Side-chain swaps in a minibinder against a bacterial RidA family protein

The target is a bacterial RidA family protein: MSRDIILPDSSRGAYDAFHFAPGVRVGDLVVLSGQIGTTASGQIPKDAAEEFRNAWNAVGAVLNAAGLNFDAIVEYTTFHVGLREHLATFMKVRDEFIQEPWPAWTAIGVSELAVPGARVEIRVMAKRGASLRGDT

The starting design is this 90-residue minibinder: SEELFDEGYEEFQELLGEVENLPPDEAKAKIKEFFKNFMKEVVKDSGETEMTPAMQKAYDTVNKVIDSAFEAKDYGGFPYIILYLRAMLN

The two are predicted to dock like this:
Amino acid sequence: MSRDIILPDSSRGAYDAFHFAPGVRVGDLVVLSGQIGTTASGQIPKDAAEEFRNAWNAVGAVLNAAGLNFDAIVEYTTFHVGLREHLATFMKVRDEFIQEPWPAWTAIGVSELAVPGARVEIRVMAKRGASLRGDT
Amino acid sequence: SEELFDEGYEEFQELLGEVENLPPDEAKAKIKEFFKNFMKEVVKDSGETEMTPAMQKAYDTVNKVIDSAFEAKDYGGFPYIILYLRAMLN
Repeated sequence: MSRDIILPDSSRGAYDAFHFAPGVRVGDLVVLSGQIGTTASGQIPKDAAEEFRNAWNAVGAVLNAAGLNFDAIVEYTTFHVGLREHLATFMKVRDEFIQEPWPAWTAIGVSELAVPGARVEIRVMAKRGASLRGDT
Repeated sequence: SEELFDEGYEEFQELLGEVENLPPDEAKAKIKEFFKNFMKEVVKDSGETEMTPAMQKAYDTVNKVIDSAFEAKDYGGFPYIILYLRAMLN
């Protein structure tokens, strides 16, 4: 089974230097690396809602590079610094992107993320044709 | 030391805010100068008198990341640069 790297042109530098793909396609399955919510300049915003929205937009960019959108998500896991403080804001922002039928979700509080100051990292598993059986 | 990389990360984040609205060539030059100076601090912190081969390799990689980011107009890798240097050199 061959693997296809989902690599937007904009991610080439990080891929080459840091040795992780934004996404990997294996058959119908697309697995994304965790996405964080940096600004266009690479900073973590001070505002949590802005960060969370940026993280979902980053997820969307990788999905779009795979020819998918948010309705292809079957499962996502979110890693949070300050989970209980930020969960309500995260869910409000998440609902701007995720619609019924709701994908599987796990939310985990962690002591830190690799990027200092990051409050969320979103890991997504998507599937081409997730609605093939006429469910949508 | 851990403090060197923690302080470097914070300083780099501040620099990214400062250069955000500069012309790309000027922003790139300031970022490259920042890491040139940061590597001098890494050498000093390590007790060496000049860059080791490992330091030079890591520095070359950082310059490639910076070049690629400005070519693609995508800076999403920048928060990882200091983390990379910490992992390779600390």

All structures and effects here are computed, with each outcome drawn from a comparison of predicted interfaces rather than from a measurement.

The first variant swaps Y to I at position 9, Q to H at 13, L to S at 16 and L to W at 83 of the binder. Predicted affinity falls. In the starting design, Y9 rests on target P116 and hydrogen bonds to its backbone, Q13 and L16 meet target Q43, and L83 lies against target A114, V115 and P116. The variant has no reliable docked arrangement, and the blame can't be pinned on one swap.

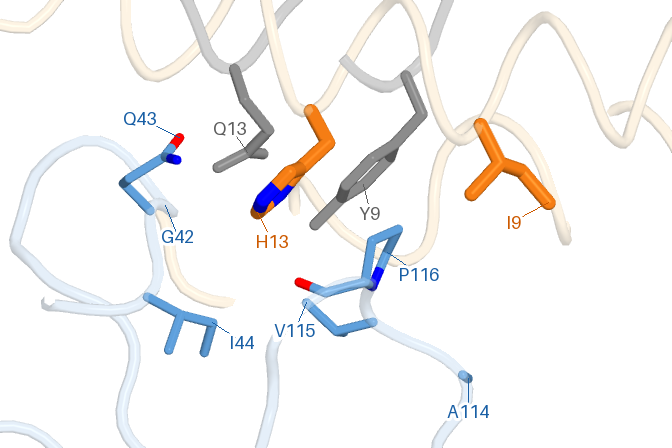
Q to H at 13 and Y to I at 9 near target Q43 and P116, with old side chains gray, new ones orange and target residues blue. The close-ups each come from a single predicted structure, whose polar contacts are dashed; a bond that most other predictions lack is treated as absent in the text.

Swapping T to F at position 61, in the third helix, is expected to reduce affinity. The small threonine sits against target A17. With phenylalanine the binder's placement becomes uncertain, perhaps because the ring needs more room than this spot offers.

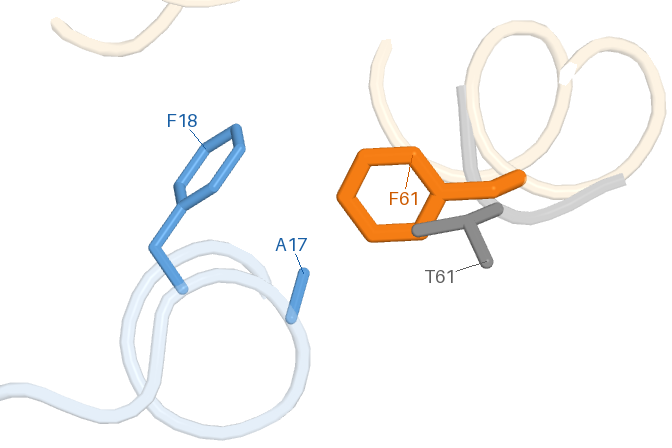
T to F at 61, beside target A17 and F18.

Next come D to N at position 74, G to A at 77, L to R at 83 and Y to A at 84. Predicted affinity drops, and no convincing complex emerges. Originally D74 touches target S10, while G77 grazes target F18 and Y84 packs against it. Removing that tyrosine ring and putting a charge by the nonpolar target stretch A114 to P116 are both plausible costs.

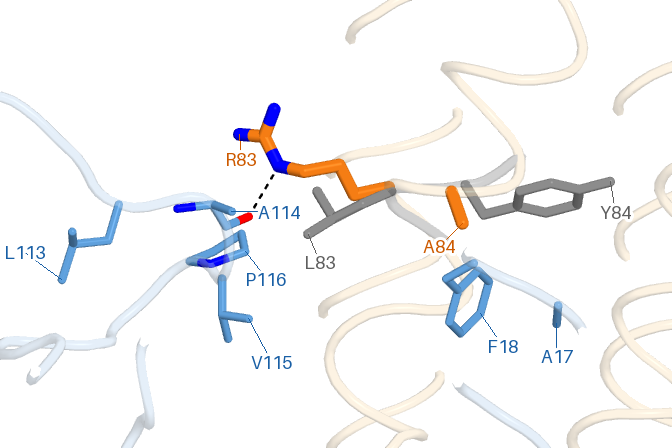
L to R at 83 and Y to A at 84, with target F18 and A114 to P116.

Y to A at position 75, in the fourth helix, leaves predicted affinity about the same. Alanine touches target S41 as tyrosine does, so the ring seems dispensable. Binder S68 gains a hydrogen bond to the backbone of target G13, but the starting sequence remains the best design so far.

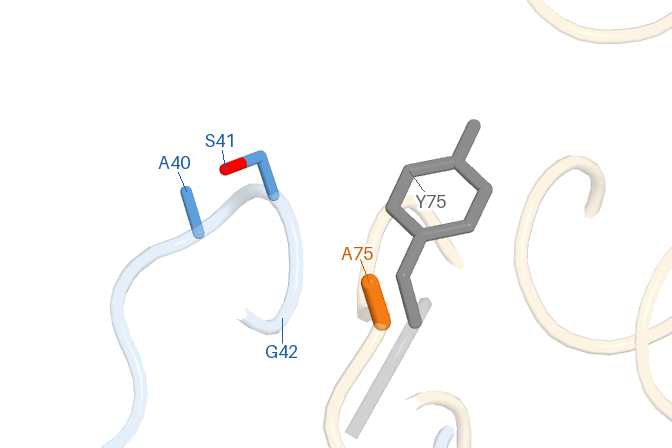
Y to A at 75, next to target A40, S41 and G42.

Together, P to K at position 79 and L to M at 83 are expected to reduce affinity. P79 fits against target G42 and V115, and L83 shares that valine. The variant can't be placed with confidence. A long, charged lysine may suit this nonpolar spot poorly, though methionine could also contribute.

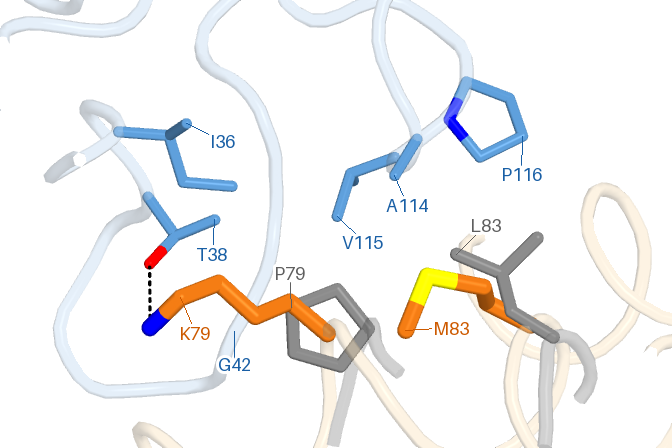
P to K at 79 and L to M at 83, near target G42, A114 and V115.

When P to K at position 79 is paired with Y to N at 75, predicted affinity falls too. The original contacts with target S41, G42 and V115 give way to an uncertain complex. Since lysine is in both variants and position 75 tolerates alanine, lysine is the likelier culprit, although it isn't tested alone.

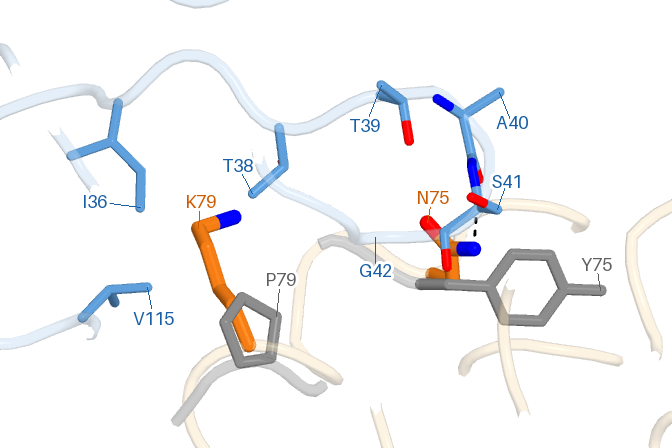
P to K at 79 and Y to N at 75, near target S41, G42 and V115.

F to L at position 78 lowers predicted affinity. F78 only brushes target S41, so its contacts don't explain why the leucine variant lacks a dependable fit. The ring may support the binder's own fold.

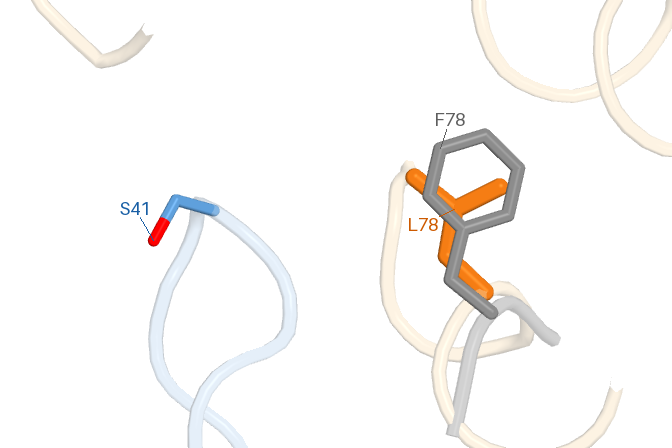
F to L at 78, with target S41.

The next variant combines Y to F at position 9 with G to Q at 77, and predicted affinity rises. Without the hydroxyl, residue 9 no longer hydrogen bonds to target P116, but its ring now covers both V115 and P116, a sensible match for two nonpolar side chains. Q77 reaches target A14, where glycine only skimmed F18, and binder L83 loses touch with P116. Either swap could be responsible, and both carry forward in the best design so far.

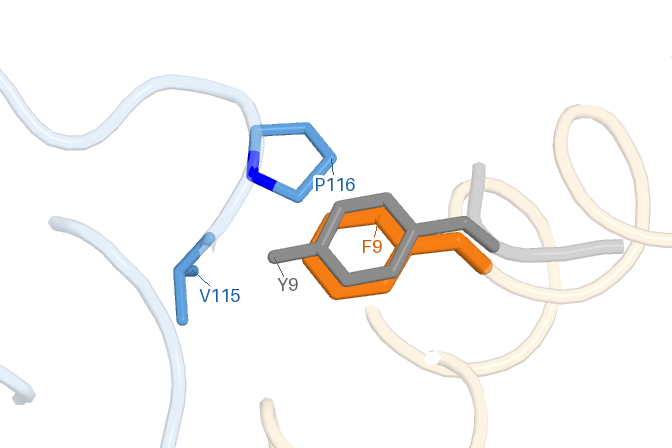
Y to F at 9, against target V115 and P116.

F to N at position 78 with I to L at 81 is expected to reduce affinity sharply. The original residues hardly reach target S41 and F18, respectively, yet the variant has no trustworthy placement. Disturbed packing within the binder is a possible cause, consistent with the earlier leucine at 78.

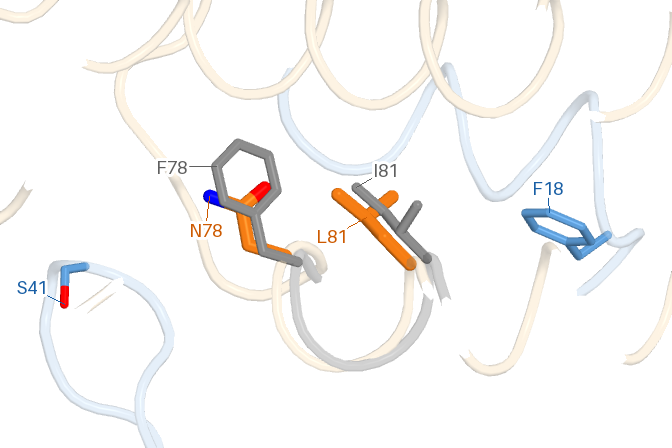
F to N at 78 and I to L at 81, with target F18 and S41.

K to N at position 64 makes little difference to predicted affinity. Neither side chain keeps a lasting contact with the target, so the charge here seems unimportant. The design retains lysine.

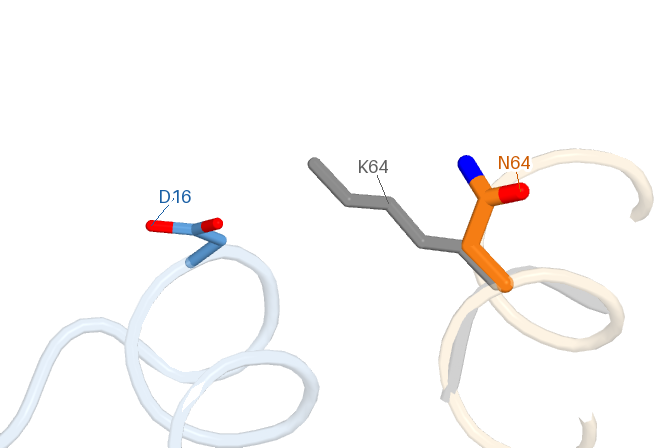
K to N at 64, with target D16.

With F to M at position 9, predicted affinity falls. Methionine keeps target P116 but lets go of V115, suggesting that a flexible chain covers this patch less well than a flat ring. Binder Q13 also loses a hydrogen bond to the backbone of target I44, while binder E20 gains contact with target S41.

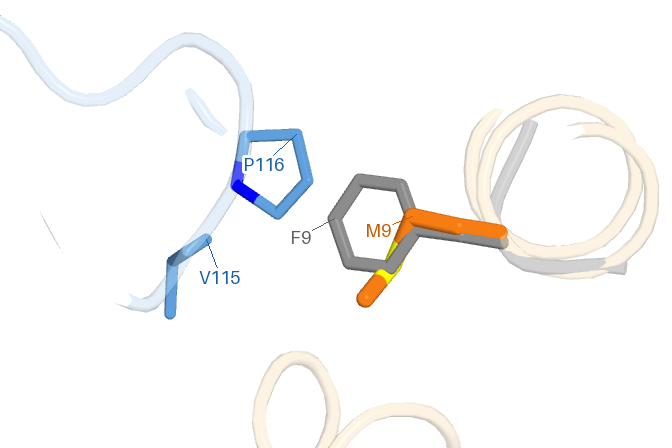
F to M at 9, beside target V115 and P116.

A to P at position 72 is expected to reduce affinity. Alanine sits on target S10, whereas proline only grazes target A40 and S41. Binder L16 leaves target Q43, and binder E20 meets S41. Proline may distort the end of the third helix and shift how the binder sits.

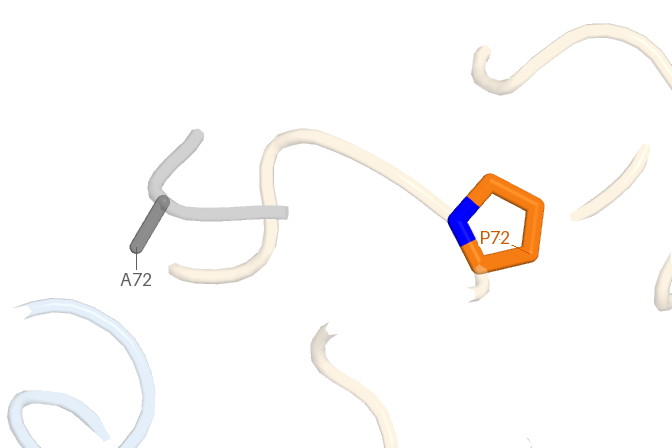
A to P at 72, with the old binder overlaid on the new pose and no target residue near enough to draw.

L to P at position 83 is expected to enhance affinity, and it joins the best design so far. Leucine packs against target A114 and V115, while proline just skims those two and P116. The local contacts therefore don't explain the gain. Binder Q13 now lies against target Q43, so a compact residue at 83 may let the rest of the interface settle better.

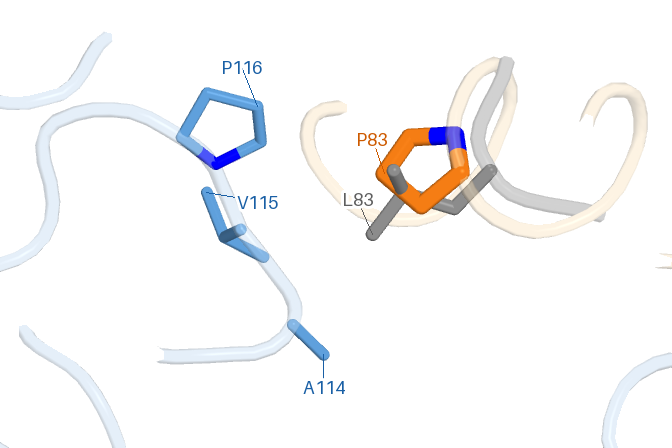
L to P at 83, near target A114, V115 and P116.

After F to L at position 9, predicted affinity falls steeply. The ring spans target V115 and P116, but with leucine no credible complex forms. Taken with methionine, this suggests that aromatic shape matters here as well as hydrophobicity.

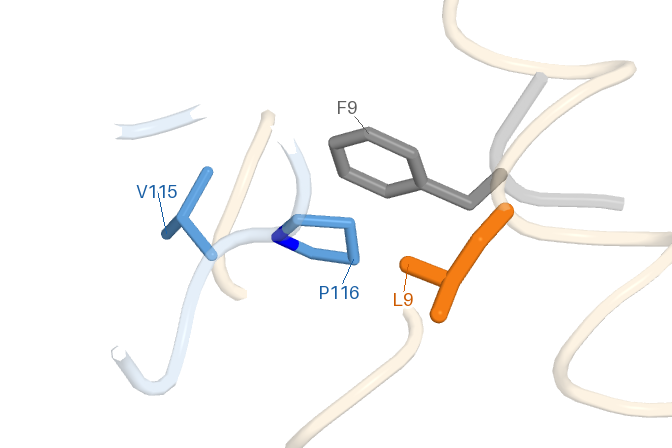
F to L at 9, by target V115 and P116.

V to F at position 65 raises predicted affinity. In the best design so far, valine scarcely reaches target G13, A17 and F18. Phenylalanine packs against all of them and A14, probably because the small glycine and alanines leave a shallow space for a ring beside F18. Binder Q13 also gains a hydrogen bond to the backbone of target G42, and the backbone of binder G76 gains one to target T38. The swap is kept.

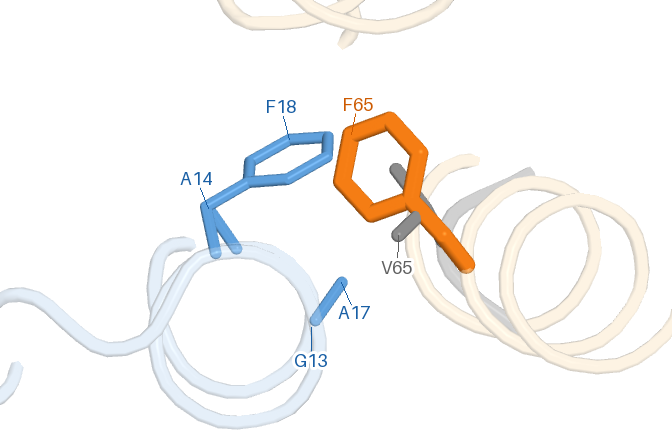
V to F at 65, with target G13, A14, A17 and F18.

Y to F at position 75 leaves predicted affinity essentially unchanged. Both rings touch target S41, so the hydroxyl appears to add little, in line with the alanine result. Tyrosine stays.

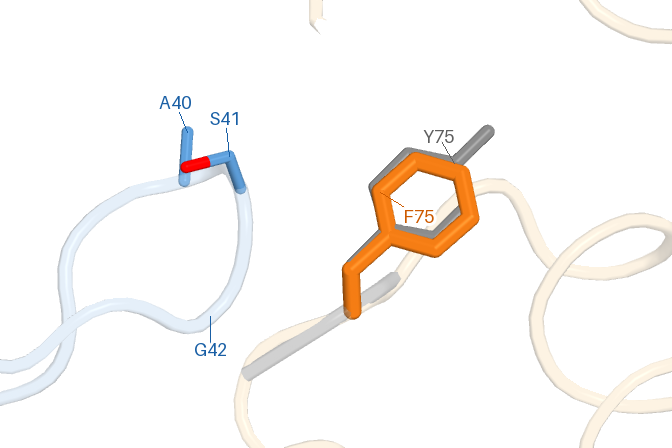
Y to F at 75, next to target A40, S41 and G42.

Another variant swaps E to K at position 20, Y to F at 75, G to R at 76 and P to A at 79. Predicted affinity rises. K20 rests on target S41, which glutamate barely reached, and F75 keeps its contact there. R76 preserves the backbone hydrogen bond to target T38 and adds packing against A40. A79 holds on to target V115 but gives up proline's contacts with T38 and G42. F75 was neutral alone, so the gain probably comes from among the other swaps, and all four are kept.

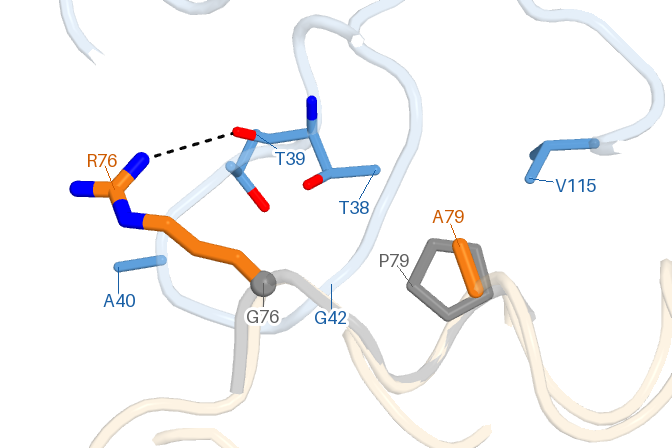
G to R at 76 and P to A at 79, near target T38, A40, G42 and V115.

That variant is the best overall, with a confidently modelled interface and predicted affinity far above the start. It carries F9, K20, F65, F75, R76, Q77, A79 and P83: SEELFDEGFEEFQELLGEVKNLPPDEAKAKIKEFFKNFMKEVVKDSGETEMTPAMQKAYDTVNKFIDSAFEAKDFRQFAYIIPYLRAMLN

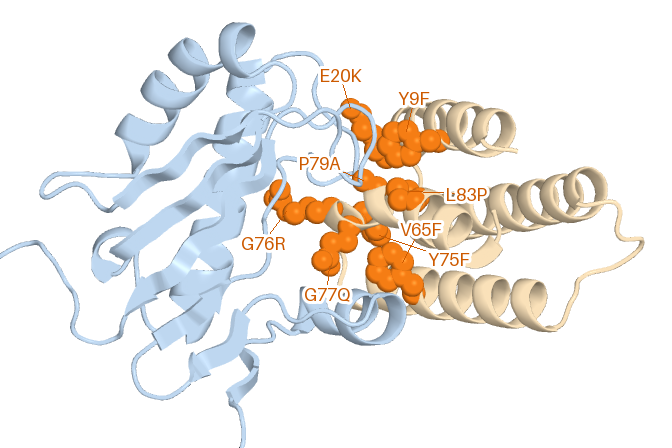
The final complex, with the target pale blue, the binder pale orange and side chains that differ from the start as orange spheres.

For this target, the predictions favor aromatic rings on two nonpolar patches. Binder F9 covers target V115 and P116, and binder F65 lies across target G13, A14, A17 and F18. Binder Y80 and Y84 also meet F18, with Y80 reaching target I36 and V115, though neither is tested alone. Compact residues are favored nearby: threonine at 61, alanine at 72, alanine or proline at 79 and proline at 83.

Polar groups complete the modelled interface. Binder Q13 hydrogen bonds along target G42 to I44, S68 to the backbone of target G13, D74 to target S10, and the backbone of R76 to target T38. Positions 64 and 75 look forgiving. The predictions argue against methionine or leucine at 9, a bulky ring at 61, proline at 72 and replacing F78 despite its slight contact. Less certainly, they also disfavor long, charged side chains at 79 and 83.